# Ranking Antibody Variants Against Paracoccus SoxS

Our target was SoxS, a protein from Paracoccus. The site on it combined a loop, carrying both hydrophobic residues and arginines, with a neighbouring stretch of strand.

Here is the target sequence: MAAAMMPGAVQAGQTGLNWNRQSLRLMMVSEAGCEFCRAWRAQIAPGFDRSRPGVAAPLFEVDMNGPYPDGLALAGRPRVTPSFILLDRGVETGRIEGYVGARDFYPVLERMMTRAGAAVPRMGA

We began with this antibody Fv: VH: QITLKESGPTLVKPTQTLTLTCTFSGFLFSTSPVGASWIRQPPGKALEWLALIIPTGYDKNNPSLKSRLTVTKDTSKNQVVLTMTNMDPVDTATYYCARRTFLGWFDYWGQGTLVTVSS VL: DIQMTQSPSSLSTSVGDRVTITCRASQGISKHLAWYQQKPGKAPKLLIYEASTLQSGVASRFSGSGSGTDFTFTISSLQPEDVATYFCQQDDELPFTFGQGTKLEIK

Here is the predicted structure of the unmutated complex.
């Protein structure tokens, strides 16, 4: 699964990420004018990549209206922004619809990752 | 070459439970970024979507069939299974399994199996 | 559920003719619509997804357009092997729903 190396847009075979080394990703679904997306970017995004969940499931962002990267299997079209979809090699394992605020974001995300069997931090073999 | 093949009984009596199996060849369902659906077509009528399942086991059923449907996967056999309870003659149809890409369109279909429900 | 209304229900025309089939959704579905070809006794074959994107390996004489509620499927020059039933499918929301189909025949 070779991937394109474009920031903020991911196709499973084109992300530049080695799925053998980084099977989990967090897809943030957003849209223009999304007030809660703006709040998340202000409150969470600055530290996310260094957080335990962020190391385990690096984030990429897509617009709700597309284009979506190839190689996804979702349970359904995202219809709430922001939505955070945990992907294992492109396959949805869980999602959080909406931004629950700075206090609760990490607890909710970590609970979702635990239910999906993802240890934090966890790196592929 | 990617193929899907439905298997199961072709004749079922009213009230019985139908179990159909879809076997995938040419790809491994458990590790592919695709979904699977069951879709039926009564003779001379439009296709009706029944259910979907993705490799993590998450599934959805058509609400018009309420709790009659169960879809599961069998990773070791590269299969998905449809169970439909309390069959009735109106459920007579050709049953297809199909591979779902992305969110909802179906790029590969099985040949279908006709299931007749009659006394 | 989103109802998909297709027209015409059947169509008989000549080789080389332009064929147009329409599909209307009971509510807006953006571009989340696919077109399928089904020959008698066979499984459906995907032709077009996301209203206008041609599936790999499908002949360029097939095309689709539209967004929102009104969609059009076109065969630019009908060939003998195009005799089939054609139908649309929305993938905007569950349950996925299909048009009743348009049976295409050659005069």
């Amino acid at each position: 699964m070779a991937a394109a190396m474009m920031p903020g847009a991911v196709q499973a075979g084109q992300t530049g990420l080695n799925w053998n080394r980084q099977s989990l990703r967090l897809m943030m679904v957003s849209e223009a004018g999304c007030e809660f997306c703006r709040a998340w970017r202000a409150q969470i995004a600055p530290g996310f990549d260094r957080s335990r969940p962020g190391v385990a499931a690096p984030l990429f962002e897509v617009d709700m209206n597309g284009p979506y990267p190839d190689g996804l299997a979702l349970a359904g079209r995202p219809r709430v922004t922001p939505s955070f979809i945990l992907l294992d090699r492109g396959v949805e394992t869980g999602r959080i619809e909406g931004y629950v605020g700075a206090r609760d974001f990490y607890p909710v995300l970590e609970r979702m990752m635990t239910r999906a069997g993802a240890a934090v931090p966890r790196m592929g073999a | 070459q990617i193929t899907l093949k439905e298997s199961g009984p072709t004749l079922v009596k009213p009230t019985q439970t139908l179990t159909l199996t879809c076997t995938f060849s040419g790809f491994l369902f458990s590790t592919s970024p695709v979904g699977a659906s069951w879709i039926r077509q009564p003779p001379g009528k439009a296709l009706e979507w029944l259910a979907l399942i993705i490799p993590t086991g998450y599934d959805k059923n058509n609400p018009s069939l309420k709790s009659r449907l169960t879809v599961t996967k069998d990773t070791s056999k590269n299969q998905v299974v449809l169970t439909m309870t309390n069959m009735d003659p109106v459920d007579t149809a050709t049953y297809y399994c199909a591979r779902r890409t992305f969110l909802g369109w179906f790029d590969y279909w099985g040949q279908g199996t006709l299931v007749t429900v009659s006394s | 559920d989103i109802q998909m209304t297709q027209s015409p229900s059947s169509l008989s025309t000549s080789v080389g003719d332009r064929v147009t089939i329409t599909c209307r959704a009971s509510q807006g579905i953006s571009k989340h619509l696919a077109w399928y070809q089904q020959k008698p006794g066979k499984a459906p074959k995907l032709l077009i997804y996301e209203a206008s994107t041609l599936q790999s390996g499908v002949a360029s004489r097939f095309s689709g357009s539209g967004s929102g509620t009104d969609f059009t499927f076109t065969i630019s020059s009908l060939q003998p092997e195009d005799v089939a039933t054609y139908f649309c499918q929305q993938d905007d929301e569950l349950p996925f729903t299909f048009g009743q189909g348009t049976k295409l025949e050659i005069k």

Numbering runs sequentially along each chain, without an antibody scheme. All structures and outcomes were computed predictions, untested by experiment.

In the starting model, the light chain met target Arg77 and Arg79. The heavy chain lay across the loop from target Tyr68 to Arg77 and reached the strand at target Val91 to Thr93.

## Light-chain p.Asp91Gln/p.Asp92Met

This mutant's predicted engagement with the target faded. Light-chain Asp91 and Asp92, in CDR-L3, had formed salt bridges and backbone hydrogen bonds with target Arg77 and Arg79, respectively. With both acids neutralized, the antibody could not be placed reliably. Lost charge pairing was a plausible cause, though we could not apportion it between the mutations.

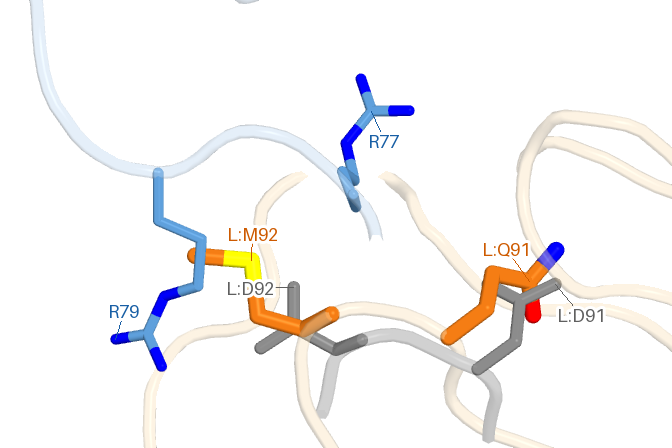
Light-chain p.Asp91Gln/p.Asp92Met is shown by target Arg77 and Arg79, with old side chains gray, new ones orange and target residues blue. The close-ups each come from a single predicted structure, whose polar contacts are dashed; some don't hold up in repeat predictions, and the text doesn't count them.

## Light-chain p.His32Trp

For p.His32Trp, the prediction was a setback. Light-chain His32, in CDR-L1, had rested against target Arg77 and hydrogen-bonded to it. Tryptophan gave no dependable pose, perhaps because its larger ring could not reproduce that geometry.

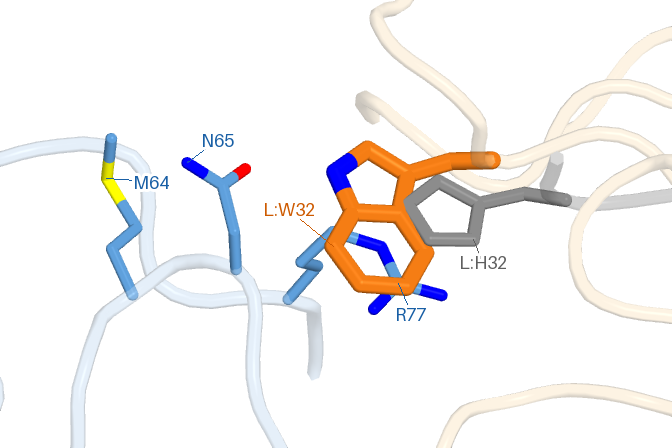
Light-chain p.His32Trp is shown with target Met64, Asn65 and Arg77.

## Heavy-chain p.Pro33Leu

Relative to the best design so far, p.Pro33Leu was predicted to be detrimental to binding. Heavy-chain Pro33, in CDR-H1, had sat against target Gly71, whereas the mutant's placement was uncertain. Glycine lets a partner approach closely, so a compact, rigid proline may have fitted where leucine could not.

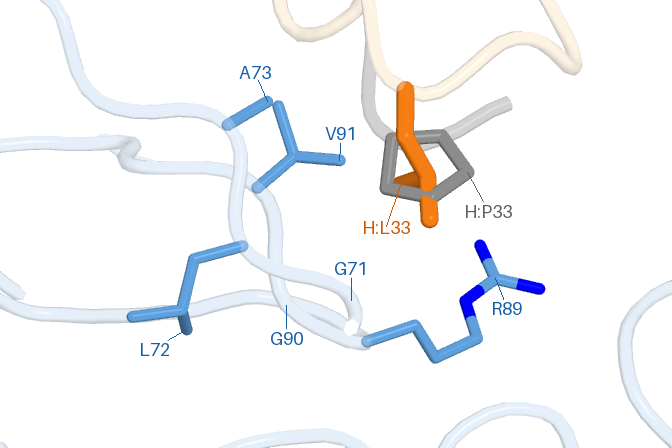
Heavy-chain p.Pro33Leu appears with target residues including Gly71, Leu72 and Ala73.

## Heavy-chain p.Thr56Leu/p.Arg100Ile

Modelled engagement weakened with this pair. Heavy-chain Thr56, in CDR-H2, had touched target Val91 and Thr93 and hydrogen-bonded to the backbone of Glu92. Heavy-chain Arg100, in CDR-H3, had bonded to the backbone of target Leu74. No convincing complex emerged. Neither new side chain can hydrogen-bond, and either mutation might have been responsible.

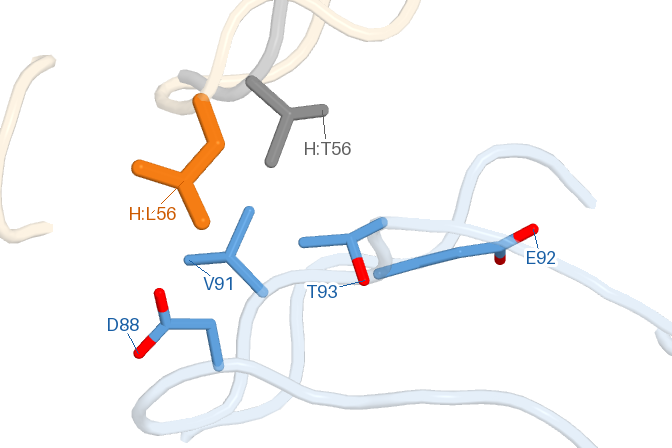
Heavy-chain p.Thr56Leu appears with target Asp88, Val91, Glu92 and Thr93.

## Light-chain p.His32Asp

The computed verdict on p.His32Asp was a step back. You might have expected an acid to suit target Arg77, yet the histidine's contacts gave way to an unreliable pose. Together with the tryptophan result, this suggested that histidine's particular shape and hydrogen bonding mattered. Light-chain Glu50 and Asp91 had already supplied that arginine with negative charge.

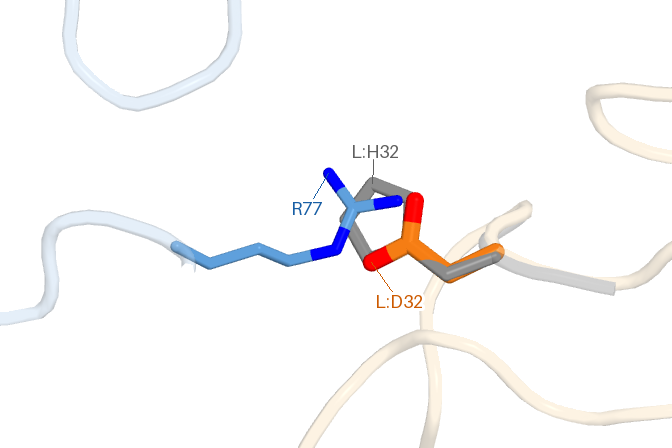
Light-chain p.His32Asp is laid onto the earlier design's pose beside target Arg77.

## Light-chain p.Asp92Trp

Against the best design so far, p.Asp92Trp was expected to harm binding. It removed the acid that had paired with target Arg79, and left no trustworthy placement. Here the position changed alone, which strengthened the case for the salt bridge, although tryptophan's bulk could also have interfered.

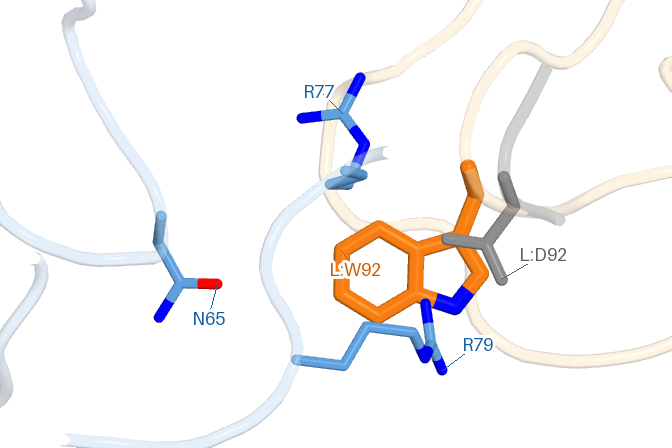
Light-chain p.Asp92Trp is drawn with target Asn65, Arg77 and Arg79.

## Heavy-chain p.Ile54Thr

The p.Ile54Thr mutant's predicted hold on the target loosened. Heavy-chain Ile54, in CDR-H2, had leaned on target Val91 and Glu92, and the mutant's contacts could not be assigned with confidence. The smaller, more polar threonine probably offered too little hydrophobic surface.

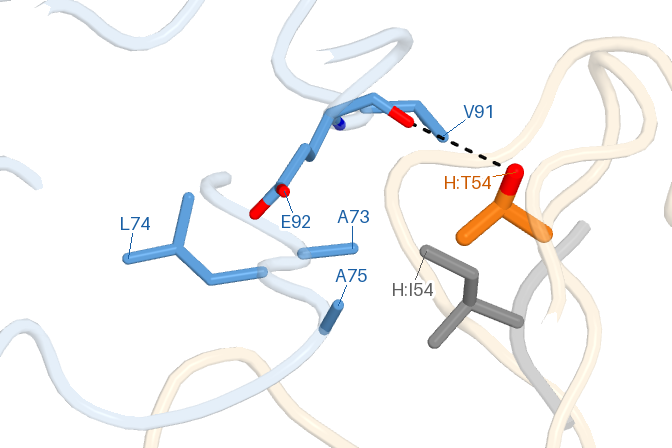
Heavy-chain p.Ile54Thr is shown among target Ala73, Leu74, Ala75, Val91 and Glu92.

## Heavy-chain p.Tyr58Asp

In short, p.Tyr58Asp was a predicted setback. Heavy-chain Tyr58, also in CDR-H2, had covered target Ala75, while aspartate yielded no settled pose. A charge may have been a poor neighbour for alanine's methyl group. The starting antibody remained the best design so far.

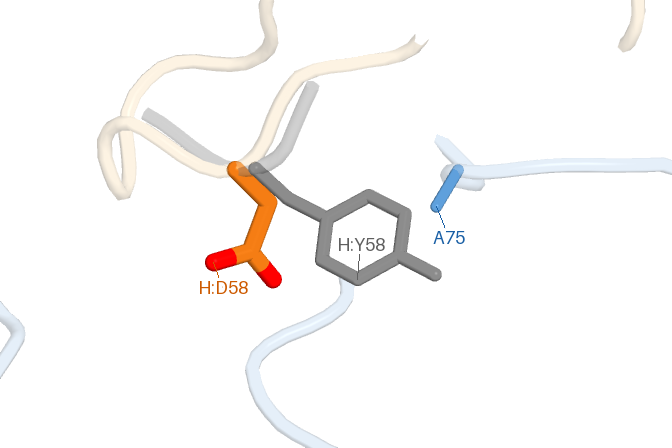
Heavy-chain p.Tyr58Asp appears beside target Ala75.

## Heavy-chain p.Tyr58Val/p.Leu103Ile

Compared with the best design so far, this pair was predicted to benefit binding greatly. Heavy-chain Val58 met target Thr93, where tyrosine had met Ala75. In CDR-H3, heavy-chain Ile103 kept the leucine's contacts with target Leu74 and Arg77. Meanwhile, heavy-chain Lys60 took up target Ala75, and heavy-chain Thr56 added packing against target Glu92.

The two beta-branched side chains may have let the loops settle more snugly, but neither could be credited alone. Both were carried forward.

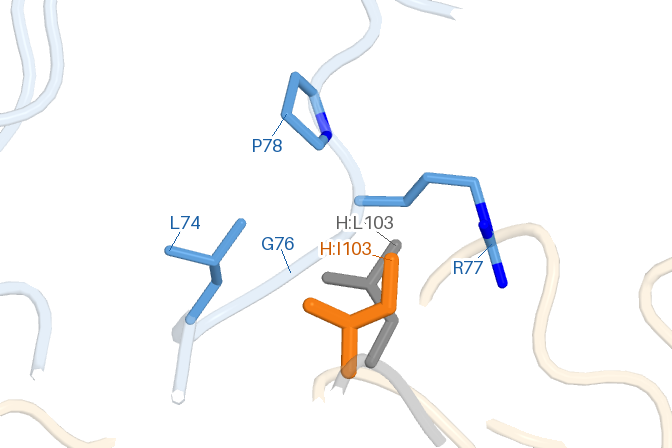
Heavy-chain p.Leu103Ile is drawn with target Leu74, Gly76, Arg77 and Pro78.

## Heavy-chain p.Ile103Asp

With p.Ile103Asp, computed engagement fell. Isoleucine had nestled against target Leu74 and Arg77, but aspartate made no lasting contact, despite its charge. Heavy-chain Arg100 also lost its hydrogen bond to target Leu74. Heavy-chain Leu52 gained contact with target Ala75, as did heavy-chain Ile54 and Phe102 with target Leu74, but these apparently could not make up for the losses. Isoleucine stayed.

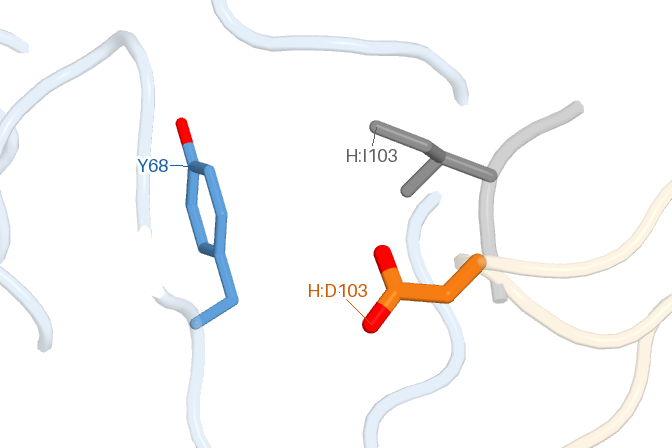
Heavy-chain p.Ile103Asp is shown near target Tyr68, with the old binder laid onto the new pose.

## Heavy-chain p.Lys60Val/p.Arg100Asn

This pair amounted to a neutral change in the prediction. Heavy-chain Val60 only grazed target Ala75, where lysine had packed, and heavy-chain Asn100 had no persistent contact to replace the bond to target Leu74. Those interactions may have been dispensable, or the mutations may have offset each other. Neither was kept.

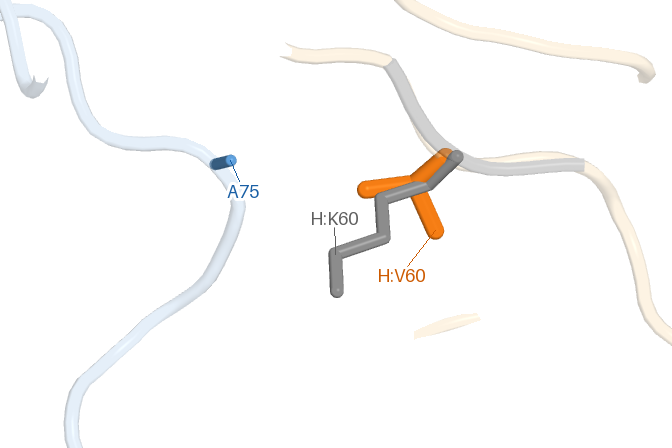
Heavy-chain p.Lys60Val appears beside target Ala75.

## Heavy-chain p.Ile54Leu

Relative to the best design so far, p.Ile54Leu was predicted to help binding. Leucine retained contact with target Val91 and Glu92 and also reached Ala73, Leu74 and Ala75. Notice that, unlike threonine, it preserved size and hydrophobicity. Moving the branch point seemingly let one side chain span strand and loop. This mutation was carried forward.

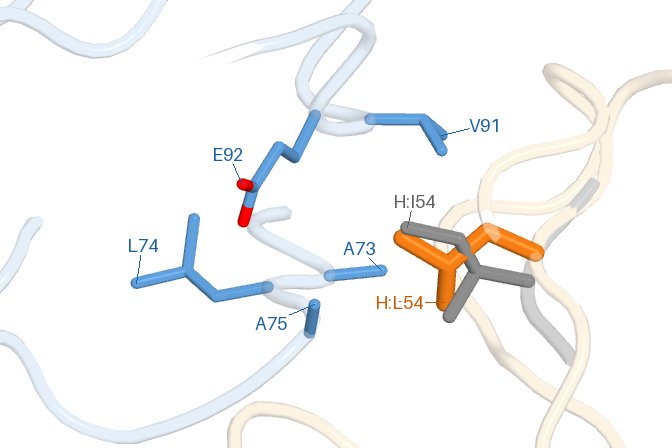
Heavy-chain p.Ile54Leu is shown among target Ala73, Leu74, Ala75, Val91 and Glu92.

## Heavy-chain p.Ser30Ala

The p.Ser30Ala mutant's modelled engagement held steady. Neither serine nor alanine at this CDR-H1 position consistently reached the target, so the hydroxyl presumably contributed little. Serine stayed.

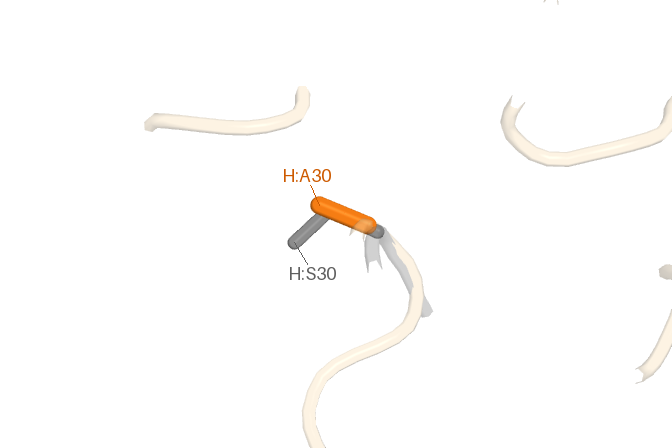
Heavy-chain p.Ser30Ala is shown with no target residue near enough to draw.

## Heavy-chain p.Arg100Gln

For p.Arg100Gln, the prediction was an improvement. Glutamine gave up the hydrogen bond to target Leu74 and merely brushed that residue, while heavy-chain Phe102 gained packing against it. Perhaps glutamine left the ring room to settle. The contacts did not fully explain this preference, and isoleucine and asparagine had been tried only alongside other mutations. Glutamine was kept.

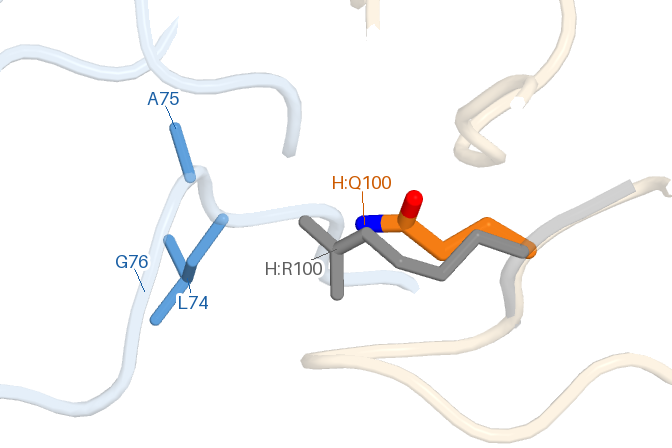
Heavy-chain p.Arg100Gln is drawn with target Leu74, Ala75 and Gly76.

## The resulting design

The best design overall carried heavy-chain p.Ile54Leu/p.Tyr58Val/p.Arg100Gln/p.Leu103Ile. It ranked far above the start, with a confidently predicted interface.

Here is its sequence: VH: QITLKESGPTLVKPTQTLTLTCTFSGFLFSTSPVGASWIRQPPGKALEWLALILPTGVDKNNPSLKSRLTVTKDTSKNQVVLTMTNMDPVDTATYYCARQTFIGWFDYWGQGTLVTVSS VL: DIQMTQSPSSLSTSVGDRVTITCRASQGISKHLAWYQQKPGKAPKLLIYEASTLQSGVASRFSGSGSGTDFTFTISSLQPEDVATYFCQQDDELPFTFGQGTKLEIK

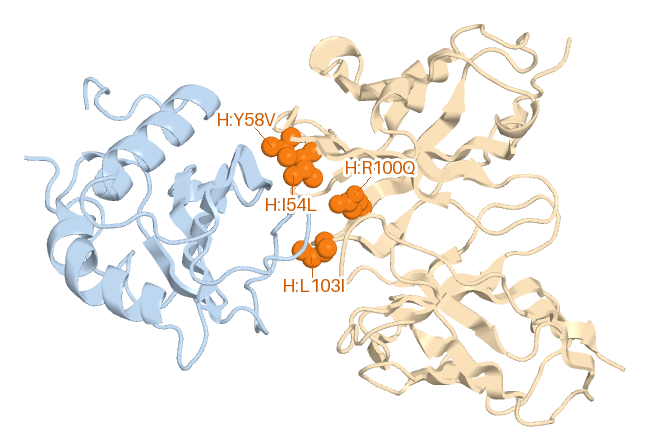
The whole final complex shows the target in pale blue and the binder in pale orange, with side chains that differ from the start as orange spheres.

## What this target wanted from a binder

So what did the predictions favor? On the light chain, they favored charge pairing: Glu50 and Asp91 facing target Arg77, Asp92 facing target Arg79, and light-chain His32 supporting the first of those arginines.

On the heavy chain, they favored well-fitted hydrophobic side chains. Leu54 bridged the target's loop and strand, Pro33 sat on target Gly71, and Phe102 and Ile103 gathered around target Leu74. Heavy-chain Val58, favored in company with Ile103, met the strand, where heavy-chain Thr56 supplied a hydrogen bond. At heavy-chain position 100, neutral glutamine was preferred to arginine.

The predictions argued against stripping the CDR-L3 acids, replacing light-chain His32 with tryptophan or aspartate, or putting leucine at heavy-chain position 33. They also disfavored threonine at heavy-chain position 54 and aspartate at 58 or 103, even where a target arginine lay nearby.